Side chains at a nanobody interface with a DUF86 protein

A lone tryptophan, set just after a proline where a loop turns into a helix, was the landmark of a largely helical site rich in acidic residues. The target was a DUF86 domain-containing protein from Campylobacterota, and the binder was a 125-residue nanobody. All structures and changes in binding described here were computed, not measured.

Target sequence: MFKSNRDYKLYIEDIAFECKNIKKFIENITYGEFTENLEKVYAVAKAFENIGEAVKNIPKGLTENYPEIPWSEIAKMRDVLTHHYFGVDDKVLWDTLDEDFDEFEKAVNDMLSKLDNKS

Starting nanobody: EVQLVESGGGLVQPGGSLRLSCAASGFTLRIFAMSWVRQAPGKGLEWVATISGFDGDTYYVDSVKGRFTISRDNAKKSLYLQMNSLRAEDTAVYYCARNGSSSDDPRSGLNAHHRGQGTLVTVSS

Structure prediction before any mutation:
């Protein structure tokens, strides 16, 4: 339950932080290198789990301004990844990073920018 | 760039079957809810079926339940609609759509920002 504007802003900031971490984890590596490095696979999967948990705390009124982002599916990601990690499809993780991640990160940063402008 | 390209439409007799395909590119198919919607000549869009992202749950409009099956192949980046026991009222242009909103409503594919160009299915004697 959100009690103040500050509570959900912190979750959005956490998402932005996780996005930066993911980019560092996969910098300059290939899909093959990713799948053979268990430490990186776990780190990326954990970051996605953290993002999924944090997205649950963003007000629907804010996420509706970014309809290109599958917010409801992202919110489910922790439950799916945590429950089935040993069966997690590394290709799905990688393809998400390659194809969809930049749009998500841009949306998160834009959302933060608009919240900061109220000061 | 997000692209959706439908194929597999054609002319079929009542009681026949067709399998529609949708080739997806520019996004990870598994993480989006995907829908089929259709538009009969001179009518508005009608929602047909949805497959959710990670959960893979399927939803159908009542008029097609038991006859149509939505599925996907994430490795081939393809969405499918198997249509059996076709009826004249199934005649329409069928569109593949990517659901991308915050809504959990399967029918939100009617308002999708990304939709293909469509494939025509004609069910006629």
């Amino acid at each position: 339950m959100f009690k103040s504007n500050r509570d959900y802003k912190l979750y959005i900031e956490d998402i932005a932080f996780e996005c930066k971490n993911i980019k560092k984890f996969i910098e300059n590596i290939t899909y093959g290198e990713f799948t053979e490095n268990l430490e990186k696979v776990y780190a990326v999967a954990k970051a996605f789990e953290n993002i999924g948990e944090a997205v649950k705390n963003i007000p629907k009124g804010l996420t509706e301004n970014y309809p290109e982002i599958p917010w409801s599916e992202i919110a489910k990601m922790r439950d799916v990844l945590t429950h089935h990690y040993f069966g997690v499809d590394d290709k799905v993780l990688w393809d998400t990073l390659d194809e969809d991640f930049d749009e998500f990160e841009k949306a998160v940063n834009d959302m933060l920018s608009k919240l900061d402008n109220k000061s | 760039e997000v692209q959706l390209v439908e194929s597999g439409g054609g002319l079929v007799q009542p009681g026949g079957s067709l399998r529609l395909s949708c080739a997806a590119s520019g996004f990870t198919l598994r993480i989006f809810a995907m829908s089929w919607v259709r538009q009969a000549p001179g009518k508005g869009l009608e929602w047909v079926a949805t497959i959710s992202g990670f959960d893979g749950d399927t939803y159908y409009v009542d008029s097609v339940k038991g006859r149509f099956t939505i599925s996907r192949d994430n490795a081939k980046k393809s969405l499918y609609l198997q249509m059996n026991s076709l009826r004249a009222e199934d005649t329409a242009v069928y569109y593949c759509a990517r659901n991308g909103s915050s809504s959990d409503d399967p029918r939100s594919g009617l308002n999708a920002h990304h939709r293909g160009q469509g494939t025509l299915v004609t069910v006629s004697s």

The starting design had no reliably predicted position on the target. Each mutant was made from the best design so far and compared with it, and every substitution was in the binder.

Following G53→K, the complex showed impaired predicted binding. The substitution put a long, positively charged side chain in place of a flexible glycine in CDR2, the second of the nanobody's three binding loops. Neither version docked convincingly, so contacts could not explain the loss.

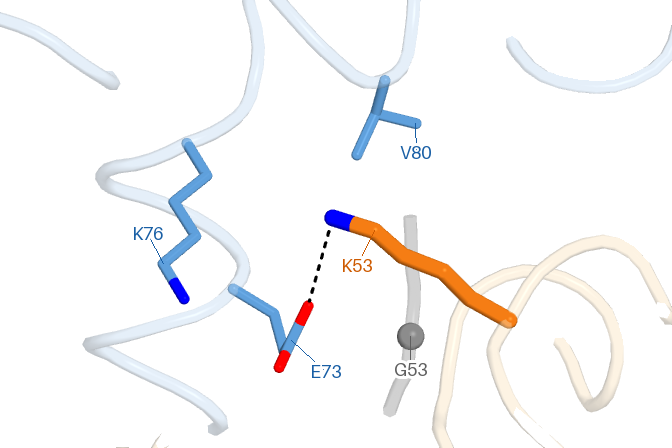
G53→K is shown with target E73, K76 and V80, with the old side chain in gray, the new one in orange and target residues in blue. Each close-up shows one of several predicted models, with close polar atoms joined by dashes; a bond that most other predictions lack is treated as absent in the text.

If tested, R30→E/D55→P/D104→M was expected to come out behind the starting design. It reversed a charge in CDR1 and removed acidic groups from CDR2 and CDR3. The binder's placement remained uncertain, and the effects could not be separated.

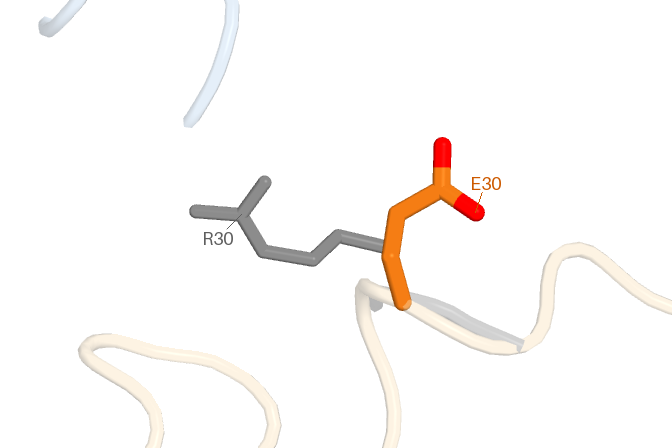
R30→E is shown with the old binder laid onto the new pose and no target residue near enough to draw.

Mutant S101→R was predicted to lower affinity. A small hydroxyl side chain in CDR3 became large and cationic, with no dependable interface to interpret before or after.

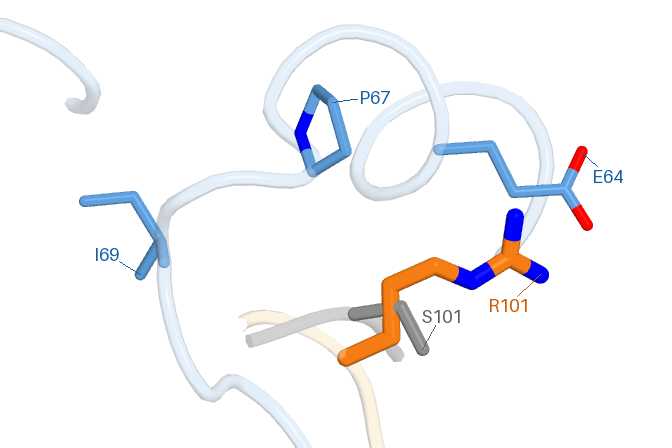
S101→R is shown with target E64, P67 and I69.

Following S103→R, modelled binding was impaired. This CDR3 arginine also left the docking unresolved. Added positive charge had not helped at any position tried, despite the target's many acidic residues, and the starting design stayed in place.

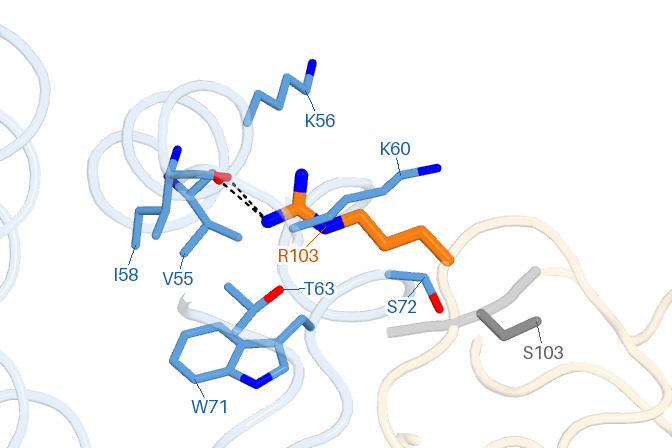
S103→R is shown with target residues including K56, K60, T63, W71 and S72.

In a test, F32→W was expected to come out far ahead of the starting design. With phenylalanine at this CDR1 position there had been no settled complex, whereas the tryptophan lay against target loop residues E68, I69 and P70. Aromatic faces stack well on proline rings, and the broader indole probably supplied enough surface to anchor the binder. This mutant became the best design so far.

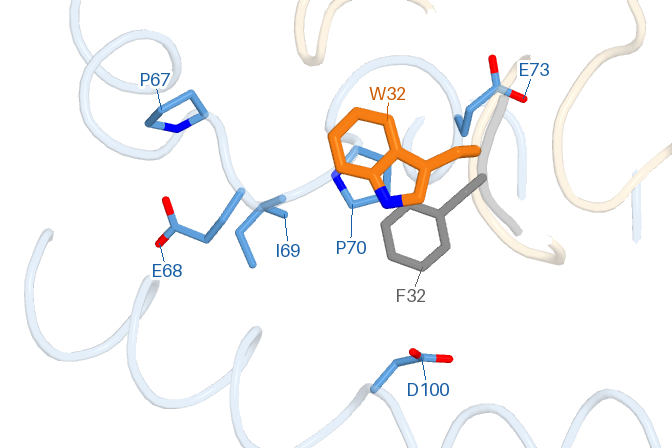
F32→W is shown with target P67, E68, I69, P70, E73 and D100.

Mutant I31→Y/F54→I/D55→S was predicted to lower affinity sharply. Binder I31 in CDR1 had rested against target P70 and D100. In CDR2, F54 had covered target E73, I74, M77 and V80, and D55 had touched target V80. Afterward the complex was no longer well defined, perhaps because two loops were disturbed at once, and the mutant was discarded.

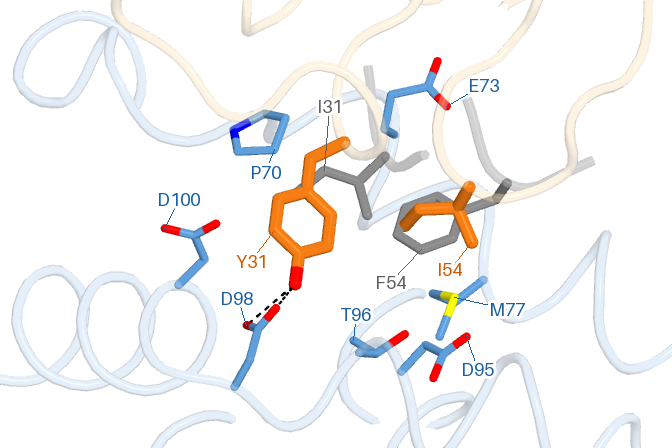
I31→Y/F54→I is shown with target residues including P70, E73, M77, T96 and D100.

Following S52→R/G53→A/S102→Y, computed binding was greatly impaired. In CDR2, S52 had grazed target E73 and K76, and the G53 backbone had hydrogen-bonded to that same glutamate. In CDR3, S102 had hydrogen-bonded to target T63. Every replacement was larger, so crowding may explain why no clear binding mode survived, although no single substitution could be blamed.

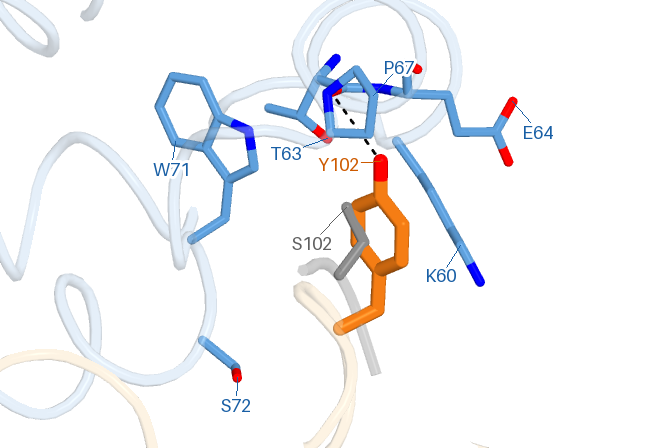
S102→Y is shown with target K60, T63, E64, P67, W71 and S72.

If tested, L29→F/I31→W/F54→I was expected to finish ahead of the best design so far. Where binder I31 had met target P70 and D100, W31 reached target I74, M77, T96, D100, F101 and F104 and hydrogen-bonded to the backbone of T96. Tryptophan suits such a pocket because it combines a wide nonpolar face with a hydrogen-bond donor. Binder I54 kept only target M77 from the phenylalanine's contacts, while F29 just brushed target D100, where leucine had made no lasting contact. Nearby, binder T28 gained contact with target E99, and binder R30 formed a salt bridge with target D98.

The contacts pointed to W31 as the likeliest contributor, but it was never tried alone. All three substitutions were carried forward, including F54→I, which had earlier been part of a losing combination.

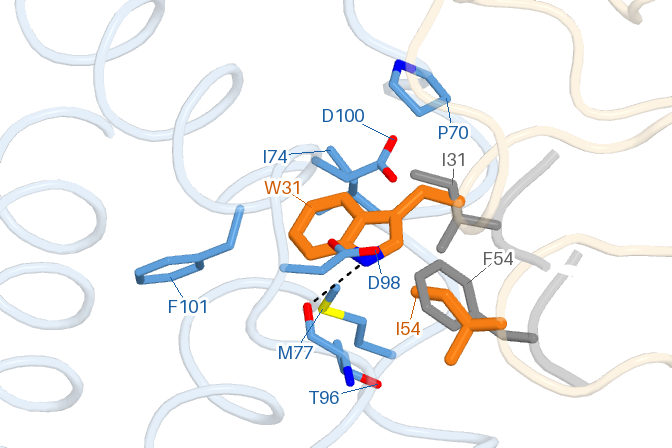
I31→W/F54→I is shown with target residues including I74, M77, T96, D100 and F101.

Mutant W32→M was classed as strongly affinity-lowering in the prediction. The tryptophan had lain along target E68, I69 and P70, and with methionine the binder could no longer be placed reliably. Hydrophobicity alone seemed insufficient here, since a flexible chain lacks the broad, flat face of a ring. W32 was retained.

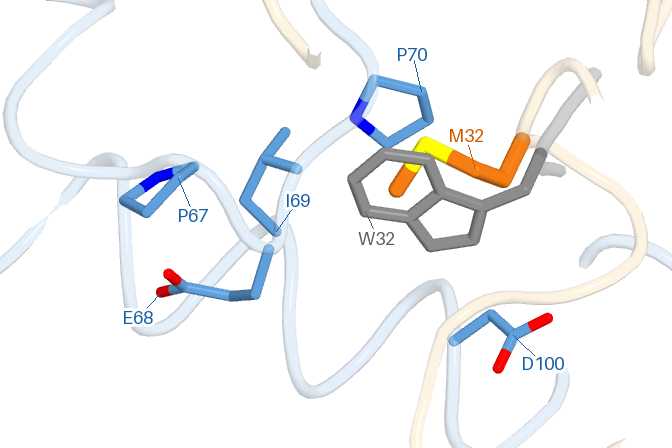
W32→M is shown with target P67, E68, I69, P70 and D100.

Following D55→F, the complex showed improved predicted binding. The CDR2 aspartate had touched only target V80, whereas phenylalanine nestled among target K76, V80, H83 and V92. Valines, a histidine ring and the hydrocarbon stem of a lysine plausibly made better neighbors for an aromatic ring than for a carboxylate, which is costly to strip of water. This mutant became the best design so far.

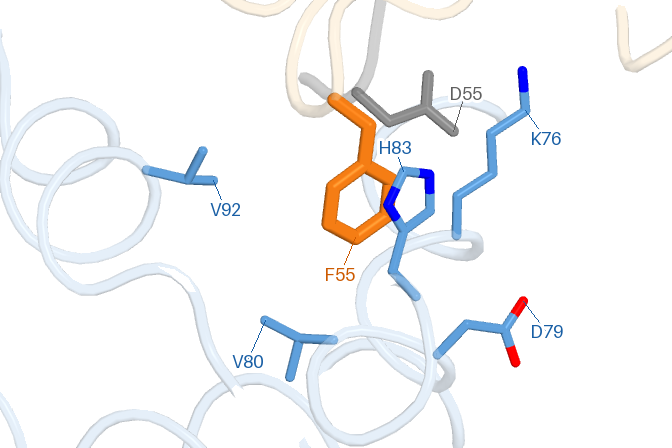
D55→F is shown with target K76, D79, V80, H83 and V92.

In a test, S103→G was expected to come out about level with the best design so far. Both serine and glycine at this CDR3 position hydrogen-bonded to target S72 through their backbone, which suggested that the side chain added little. The serine was kept.

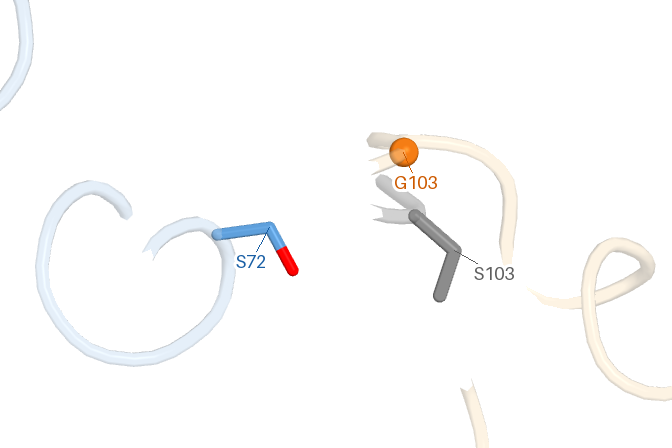
S103→G is shown with target S72.

Mutant W32→V/S52→D/F55→W was computed to reduce affinity greatly. Binder W32 had engaged target E68 to P70, S52 had skimmed target E73 and K76, and F55 had occupied the patch around target V80. No trustworthy arrangement remained afterward. Given the methionine result, losing W32 was a plausible cause, but an acid near target E73 or extra bulk at binder position 55 could also have contributed.

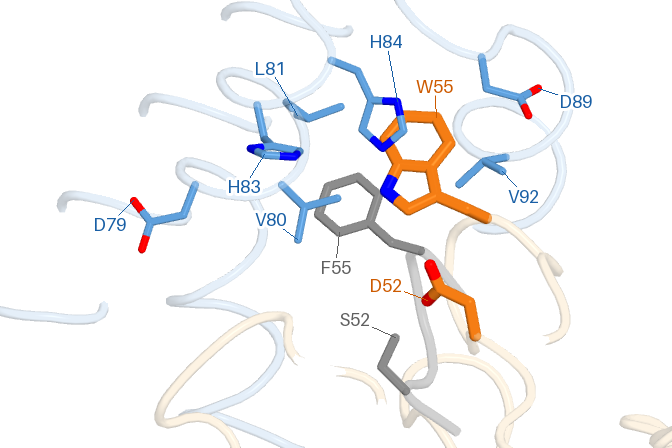
S52→D/F55→W is shown with target residues including D79, V80, H83 and V92.

Following F29→S/W32→F/S52→G, predicted binding was impaired. The complex stayed defined, and binder F32 still met target E68 and P70 but no longer I69. Binder S29 and G52 made only glancing contacts, like the residues they replaced. Elsewhere, binder T28 lost its hold on target E99 and D100, and binder I54 gained contact with target E73. Binder D57 formed a salt bridge with target K76 but also approached the like charge of target E73. Phenylalanine appeared to be a partial substitute for tryptophan in this background, though its effect was not isolated, and the mutant was dropped.

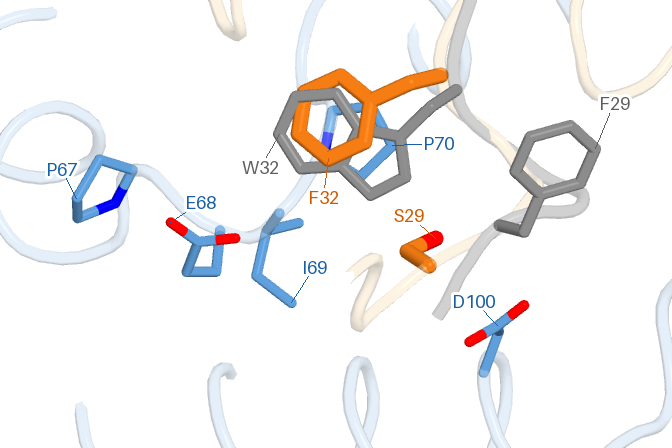
F29→S/W32→F is shown with target P67, E68, I69, P70 and D100.

If tested, F27→L/F29→R/W31→Y was expected to fall far behind the best design so far. Binder F27 had made no persistent target contact and F29 only a marginal one, but W31 had filled the pocket, by now touching target P70 as well. The mutant lacked a credible docking. Both mutants carrying Y31 had ended this way, hinting that tyrosine fitted poorly, although the accompanying substitutions here might have reshaped CDR1.

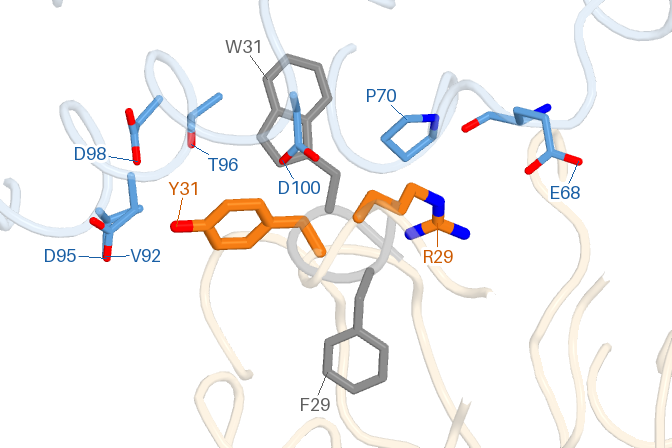
F29→R/W31→Y is shown with target residues including P70, D95, T96, D98 and D100.

Mutant T28→N was predicted to lower affinity. The CDR1 threonine had sat against target E99 and D100 and hydrogen-bonded to the latter, whereas asparagine merely touched D100. Also lost were the hydrogen bonds from the binder R30 backbone to target D100 and from binder W31 to the target T96 backbone, along with a salt bridge from binder framework K77 to target E99. The branched threonine probably helped hold the whole loop in register, and it was retained.

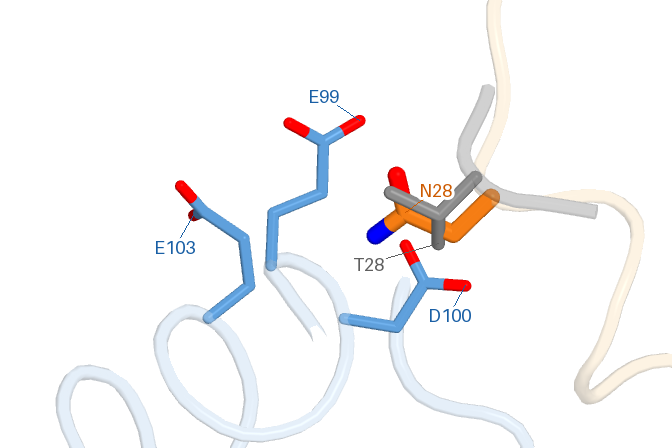
T28→N is shown with target E99, D100 and E103.

The best design overall carried L29→F/I31→W/F32→W/F54→I/D55→F. It had a well-defined modelled interface and was predicted to bind far better than the start.

Final nanobody: EVQLVESGGGLVQPGGSLRLSCAASGFTFRWWAMSWVRQAPGKGLEWVATISGIFGDTYYVDSVKGRFTISRDNAKKSLYLQMNSLRAEDTAVYYCARNGSSSDDPRSGLNAHHRGQGTLVTVSS

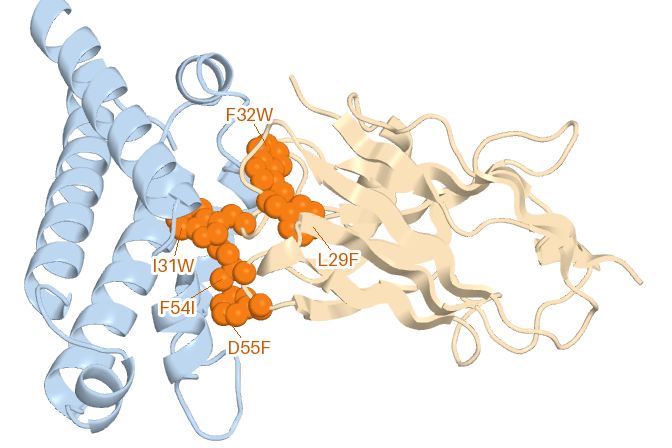
The whole final complex is shown with the target in pale blue, the binder in pale orange and the side chains that differ from the start as orange spheres.

Against this target, the predictions favored aromatic side chains on the nonpolar patches between its charges. The clearest preferences were tryptophan at binder position 32, against the target loop from E68 to P70, and phenylalanine at 55, beside target V80, H83 and V92. Tryptophan at binder position 31 filled the pocket lined by target I74, M77, F101 and F104, though its support came only from combined substitutions.

Around these anchors, the favored design used polar contacts. Binder T28 hydrogen-bonded to target D100, binder R30 paired with target D95 in the final complex, binder K77 paired with target E99, and binder D57 hydrogen-bonded to target H83. Small residues made backbone hydrogen bonds, binder G53 with target E73 and binder S101 to S103 with target S72, and glycine served about as well at 103. The predictions argued against smaller side chains at binder position 32 and asparagine at 28 and, less conclusively, against tyrosine at 31 and bulky or cationic replacements for the small residues of CDR2 and CDR3.